# Side-chain replacements in a minibinder against glutaredoxin

The target was glutaredoxin from a Comamonadaceae bacterium.

Target sequence: MELKIVIYSKSACPQCDSAKMLLKTRSIDFEEIKIDDEAERLAFFQKCGPSVRQMPQVFINDQRVGGLAGLHTSIHGRPARAAFFIATGCLT

Starting binder sequence: SREAKEMARGQIKNFRRSLEQAKSMSPGERRRWIRDDLLVLEDIFETLGMEEEFEEFLRRLRQ

This is the structural model for those sequences.
Amino acid sequence: MELKIVIYSKSACPQCDSAKMLLKTRSIDFEEIKIDDEAERLAFFQKCGPSVRQMPQVFINDQRVGGLAGLHTSIHGRPARAAFFIATGCLT
Amino acid sequence: SREAKEMARGQIKNFRRSLEQAKSMSPGERRRWIRDDLLVLEDIFETLGMEEEFEEFLRRLRQ
Repeated sequence: MELKIVIYSKSACPQCDSAKMLLKTRSIDFEEIKIDDEAERLAFFQKCGPSVRQMPQVFINDQRVGGLAGLHTSIHGRPARAAFFIATGCLT
Repeated sequence: SREAKEMARGQIKNFRRSLEQAKSMSPGERRRWIRDDLLVLEDIFETLGMEEEFEEFLRRLRQ
């Protein structure tokens, strides 16, 4: 099973850089989608959820795992696969 | 790899930028923002075998 990871980001975003570096150090491929337009970014946040206010927002196999902390939890020392994510992703 | 290690060292400068960005946050948000970033930085350095460099960074950060 291959991982599909998408990082939604913006320019001048240190945690976005941290998320990308975390994946690079583990040789995990990802796609980056930058949203620099403020209105478009706010609309994106509303689609993600009422408490979502910051970049990055990370999707693994089309499921949102959250920001930097969510990504880190999902890949912490283990393969980031859908089964692993489902089993360990008790996010509400 | 030597290239990955140099990129990891660049993340210390990235952390400093993150600290500046966090100054505009509420105290609770800033604490979580910094903690999340620091935990990831630790992971990156440990993955690359750079534990001593991370310890040195932490010592300087406390000064």

All structures and binding effects reported here were computed, not measured.

## N14P

Binder N14, in helix 1, lay against target P14 and hydrogen-bonded to its backbone. N14P made predicted binding weaker and was dropped. The new proline only grazed target P14, although binder D37 gained contact with target L68. Proline cannot donate a hydrogen bond and may also have strained the helix.

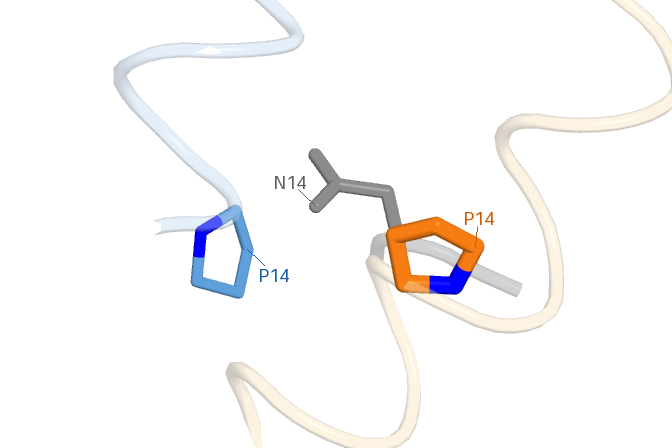
Binder N14P beside target P14, with the old binder overlaid on the new pose (old side chain gray, new one orange, target residues blue). Throughout, dashed lines are the polar contacts of just the one model drawn; a bond that most other predictions lack is treated as absent in the text.

## V40R

Binder V40, in helix 2, sat against target L22, L68 and H72. The V40R mutant was predicted to bind far more weakly than the best design so far and was discarded. It could not be placed reliably on the target. A long, charged side chain probably suited this leucine-lined patch poorly.

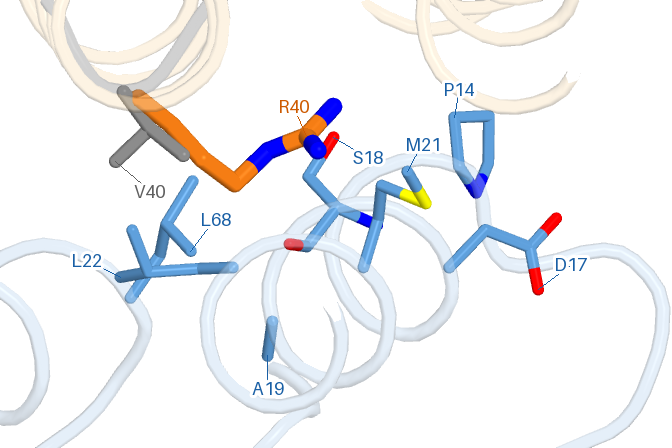
Binder V40R overlaid on the earlier pose, near target S18, M21, L22 and L68.

## A8N

Binder A8, in helix 1, made marginal contact with target M21. Once A8N was introduced, the design became a far weaker binder in the prediction, so alanine stayed. No dependable binding arrangement emerged. Asparagine, larger and less favorable in helices, may have disturbed the binder's fold.

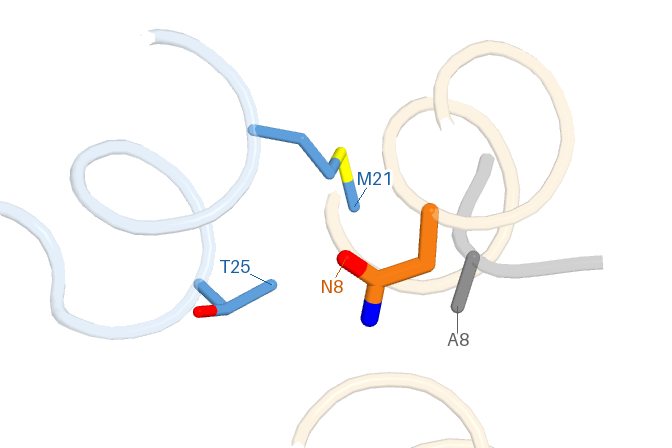
Binder A8N overlaid on the earlier pose, near target M21 and T25.

## V40S

This replacement put a small polar residue where binder V40 met target L22, L68 and H72. With V40S introduced, predicted affinity fell sharply, and valine was retained. The mutant's position on the target was uncertain. Since both arginine and serine fared badly, the loss of hydrophobic contact was a likelier cause than size alone.

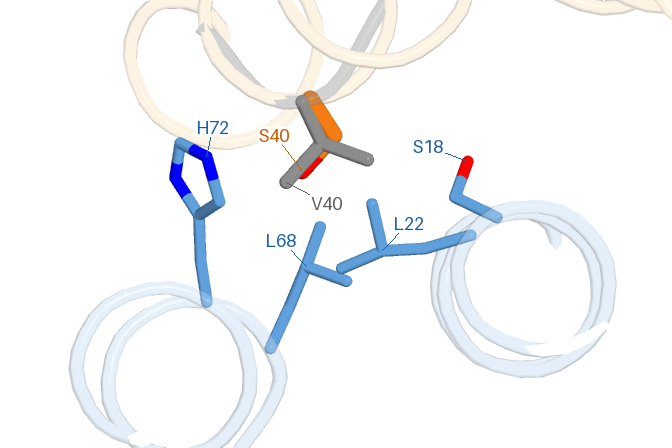
Binder V40S overlaid on the earlier pose, near target S18, L22, L68 and H72.

## D37H

Binder D37, in helix 2, touched target Q15 and hydrogen-bonded to target S18. The computed effect of D37H was a large increase in binding, and the mutant became the best design so far.

Histidine kept both interactions and also reached target P14 and L68. Binder Q11 gained contact with target S18, while binder V40 and I44 lost target H72 and T25, respectively. The ring probably filled space that aspartate had left open, preserving the hydrogen bond without holding a negative charge near nonpolar residues.

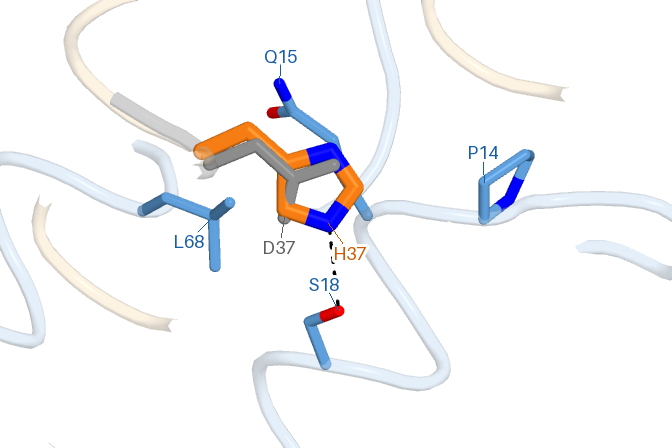
Binder D37H among target P14, Q15, S18 and L68.

## W33N

Binder W33, in helix 2, rested against target Q15 and Q54 and made a backbone hydrogen bond to Q15. Predicted affinity for the W33N mutant went up, and the replacement was carried forward with D37H. Asparagine kept the backbone bond and added a side-chain hydrogen bond to target Q15. A compact amide apparently suited this polar surface better than a bulky indole.

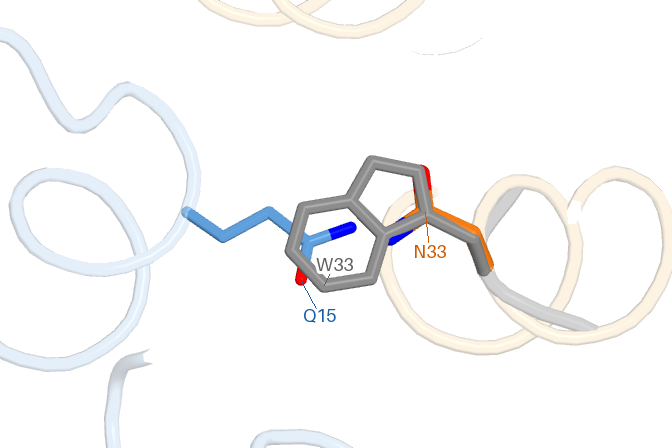
Binder W33N beside target Q15, with the old binder overlaid on the new pose.

## R30D/L41V

In binder helix 2, R30 had no persistent target contact, and L41 only brushed target S18. R30D/L41V made predicted binding much weaker and was rejected. Neither new residue engaged the target. Binder N33 lost its side-chain hydrogen bond to target Q15, while binder V40 regained target H72. Either the charge reversal or the shorter, branched valine could have unsettled the helix.

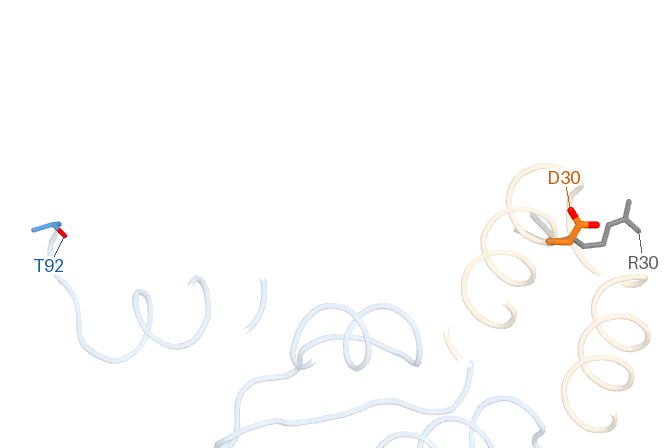
Binder R30D with target T92.

## I44R

Binder I44, in helix 2, lay against target M21 and L22. The I44R mutant was expected to bind far less well than the best design so far and was set aside. The modelled complex was unreliable, but placing a charge against hydrophobic side chains was a plausible cause.

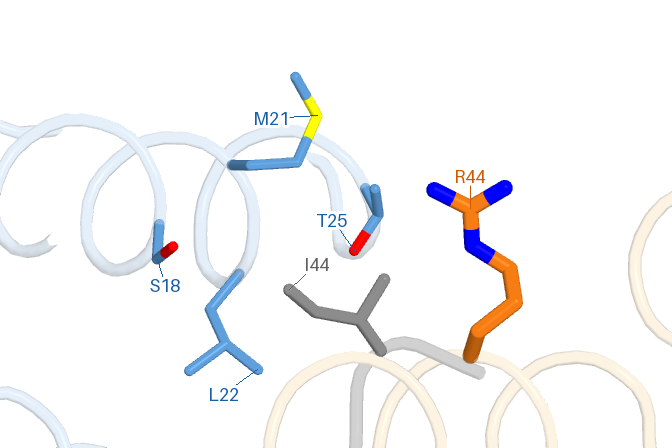
Binder I44R near target S18, M21, L22 and T25.

## E55K

Binder E55, in helix 3, had no lasting contact with the target. Once E55K was introduced, the binder was predicted to be neither tighter nor weaker, and glutamate was kept. The binder shifted on the target, but lysine found no stable partner either, suggesting that this charge mattered little.

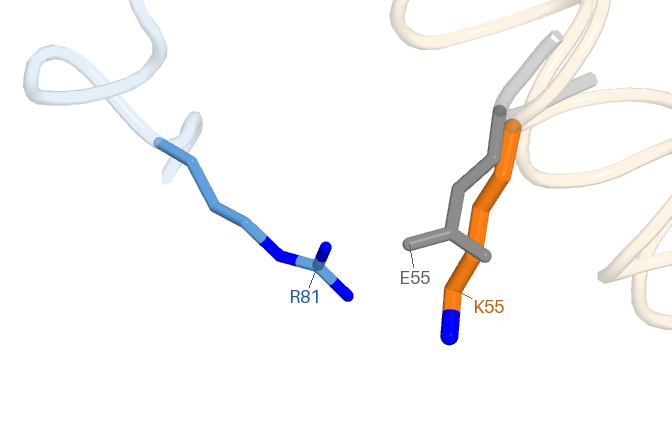
Binder E55K with target R81.

## F15Y

Binder F15, in helix 1, only grazed target L91. With F15Y introduced, computed affinity fell, and the replacement was dropped. Tyrosine made no consistent target contact. So small a change in contacts did not explain the loss.

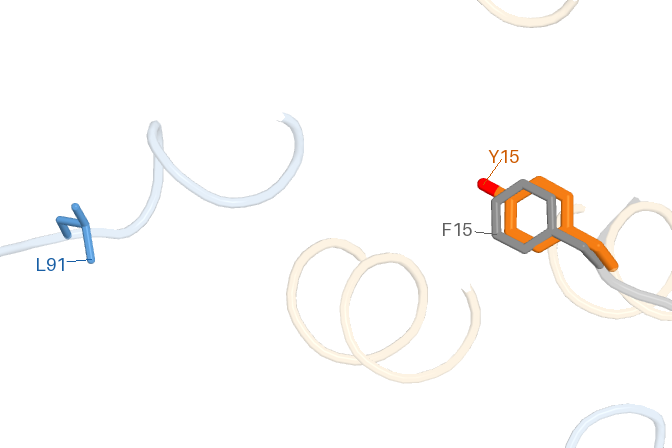
Binder F15Y with target L91.

## N14W/L39H

At this stage binder N14 touched target P14, and binder L39, in helix 2, touched target A83. The predicted change in binding for N14W/L39H was a decrease, and the pair was not kept.

Tryptophan spread over target A12, C13 and P14, while histidine just reached target H72. Binder Q11 gained interactions with target D17 and S18, binder V40 traded target S18 for H72, and binder N33 lost its backbone bond to target Q15. The bulky ring may have displaced the helices, although neither replacement was tested alone.

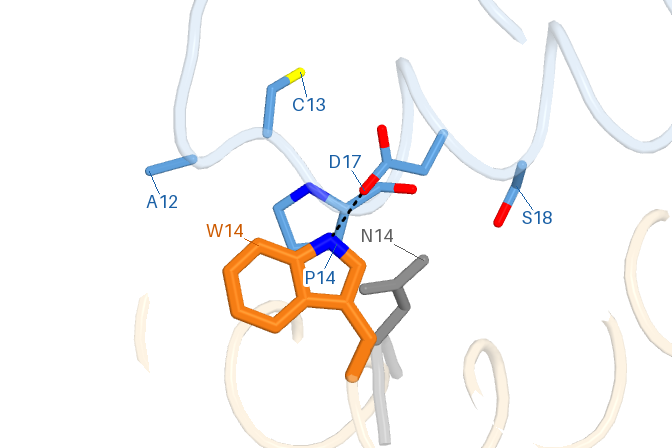
Binder N14W near target A12, C13, P14, D17 and S18.

## R30N/D43F

Binder R30 had no regular target partner, whereas binder D43, in helix 2, touched target L22 and H72 and formed a salt bridge with target R26. Predicted affinity for the R30N/D43F mutant went down steeply, and it was discarded.

Phenylalanine contacted target L22, R26, H72, I75 and H76, but the salt bridge disappeared, as did the side-chain bond from binder N33 to target Q15. Crowding at position 43, loss of a structural role for R30, or both could have been responsible.

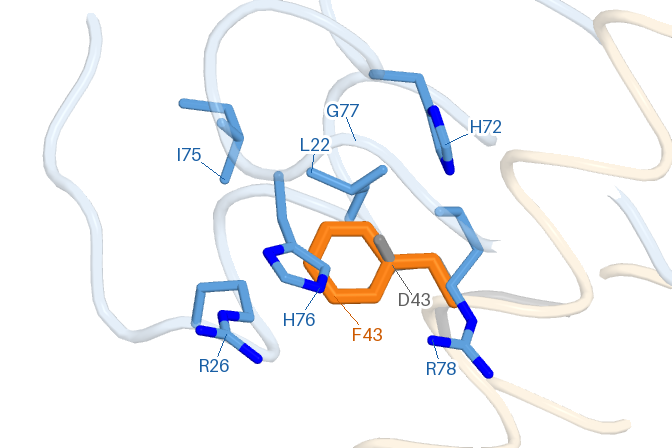
Binder D43F among target L22, R26, H72, I75 and H76.

## L39N

Binder L39, which lay against target A83, was next replaced alone. L39N made essentially no difference to predicted binding and was not adopted. Asparagine lightly touched target H72, with which binder V40 also regained contact. This tolerance hinted that tryptophan had caused the N14W/L39H loss, although histidine need not behave like asparagine.

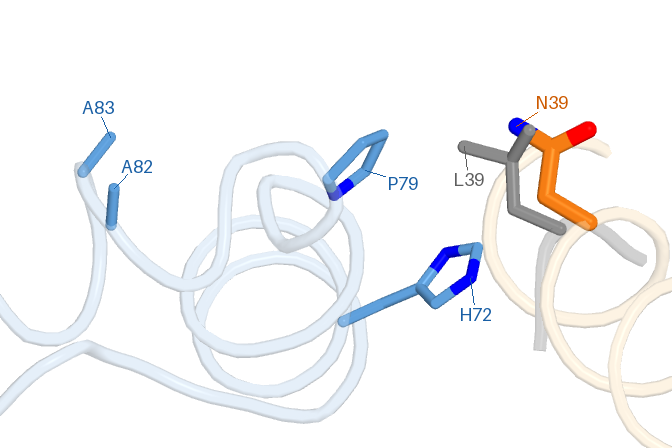
Binder L39N near target H72, P79, A82 and A83.

## Q11A/R31S

Binder Q11, in helix 1, touched target S18 and M21 and hydrogen-bonded to that serine; binder R31, in helix 2, had no stable target contact. The Q11A/R31S mutant was predicted to bind on par with the best design so far, which stayed unchanged.

Alanine only skimmed target M21, as serine did target T88 and T92. Binder M7 moved from target M21 to T25, and binder N14 and L48 lost contacts, but binder R17 regained a salt bridge with target D17. The gains and losses may have cancelled.

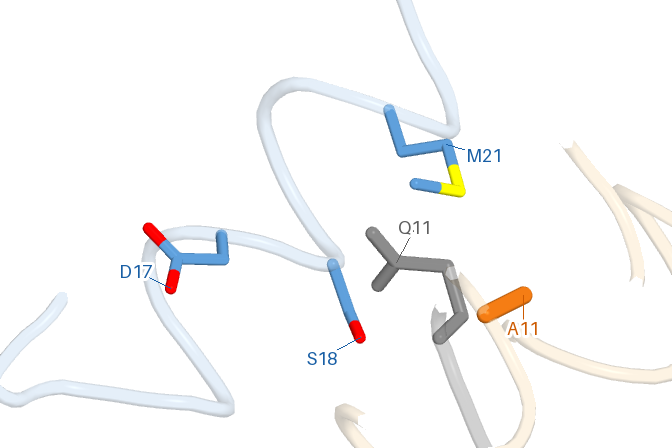
Binder Q11A near target D17, S18 and M21.

## M7Y

Binder M7, in helix 1, rested on target M21. Once M7Y was introduced, the design became a much weaker predicted binder, so methionine was retained. Tyrosine still touched M21, so the contacts offered no explanation. Its rigid ring may have fitted less well than a flexible chain.

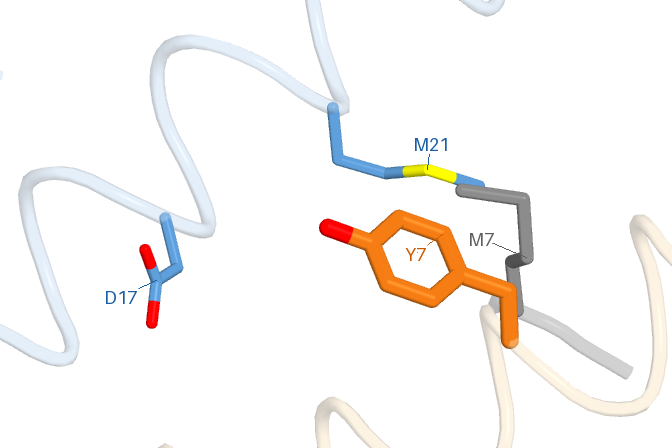
Binder M7Y near target D17 and M21.

## E46F

Binder E46, in helix 2, had no sustained target contact. With E46F introduced, modelled affinity held steady, and the replacement was not carried forward. Phenylalanine reached target R78, but this apparently peripheral contact brought no net benefit.

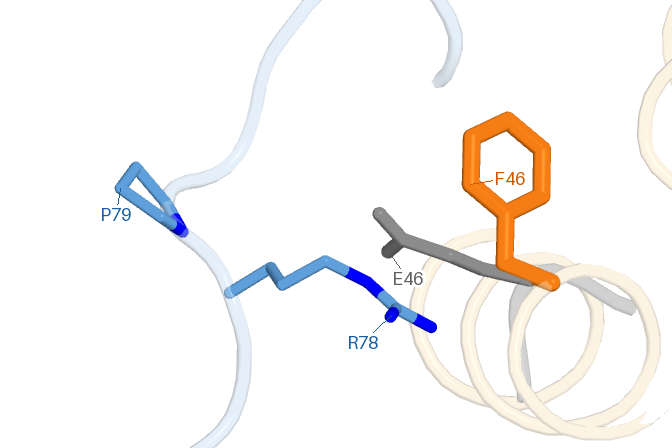
Binder E46F near target R78 and P79.

## D43A/L58M

Binder D43 touched target L22 and H72 and was salt-bridged to target R26; binder L58, in helix 3, did not engage the target. The computed change in binding for D43A/L58M was an increase, and both replacements were kept.

Alanine contacted target H76, while methionine found no target partner. Target R26 now hydrogen-bonded to binder T47, binder R17 regained its salt bridge with target D17, and binder L48 lost target T25. A small, helix-favoring residue may have let helix 2 settle better, but L58M could also have contributed through the binder's fold.

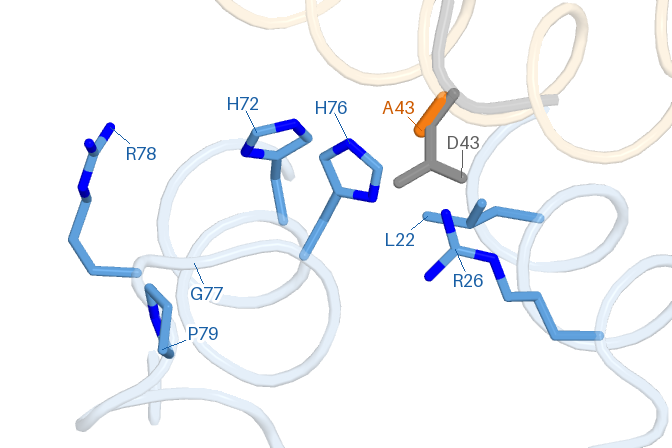
Binder D43A near target L22, R26, H72 and H76.

## Q21Y/E29F

Binder Q21, in helix 1, touched target P14 and hydrogen-bonded to the backbone of target A12; binder E29, in helix 2, formed a salt bridge with target R53. Predicted affinity for the Q21Y/E29F mutant went down, and it was rejected.

Tyrosine still touched target P14, phenylalanine met target Q54, and binder T47 leaned against target R26. Both original polar interactions were lost, however, along with the bridge from binder R17 to target D17. The aromatic contacts probably failed to compensate.

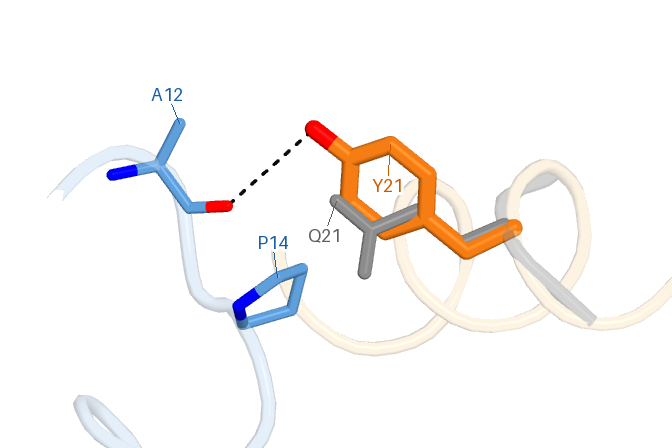
Binder Q21Y near target A12 and P14, with the old binder overlaid on the new pose.

## W33N/D37H/D43A/L58M

The best design overall carried W33N/D37H/D43A/L58M. It was predicted to bind far better than the starting design, and its interface was modelled with confidence.

Final binder sequence: SREAKEMARGQIKNFRRSLEQAKSMSPGERRRNIRDHLLVLEAIFETLGMEEEFEEFMRRLRQ

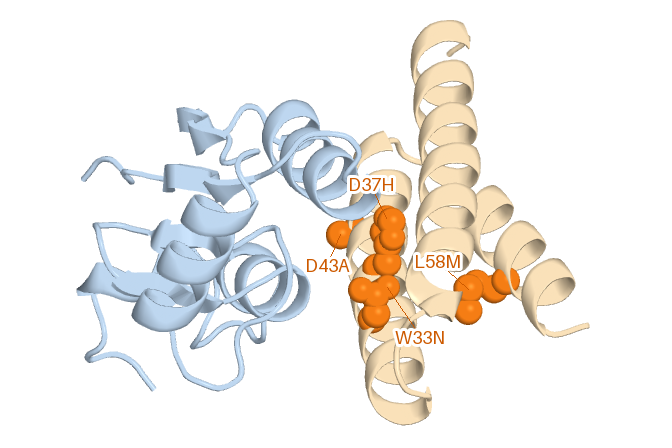
The final complex, with the target pale blue, the binder pale orange and the side chains that differ from the start as orange spheres.

The predictions favored a hydrophobic center, with binder V40 against target L22 and L68 and binder I44 against target M21 and L22. Beside it, they favored histidine at binder position 37, which spanned target P14, Q15 and L68 while hydrogen-bonding to target S18, and a small amide at position 33, bonded to target Q15 and Q54. Binder N14, Q21 and E29 supplied polar links to target P14, A12 and R53, respectively, although the latter two positions were tested only together. Elsewhere on the binder, the preferred residues were flexible methionine at 7, alanine at 8, phenylalanine at 15 and, jointly with M58, alanine at 43.

The predictions disfavored charged or small polar residues at binder position 40, arginine at 44, proline at 14, asparagine at 8, and tyrosine at 7 or 15. Paired replacements argued less firmly against altering R30 or L41, or placing aromatic rings at 14, 21, 29 or 43. Positions 39, 46 and 55, and 11 with 31, tolerated replacement without benefit. Overall, predicted binding depended more on matching the size and polarity of each target patch than on touching more of the target.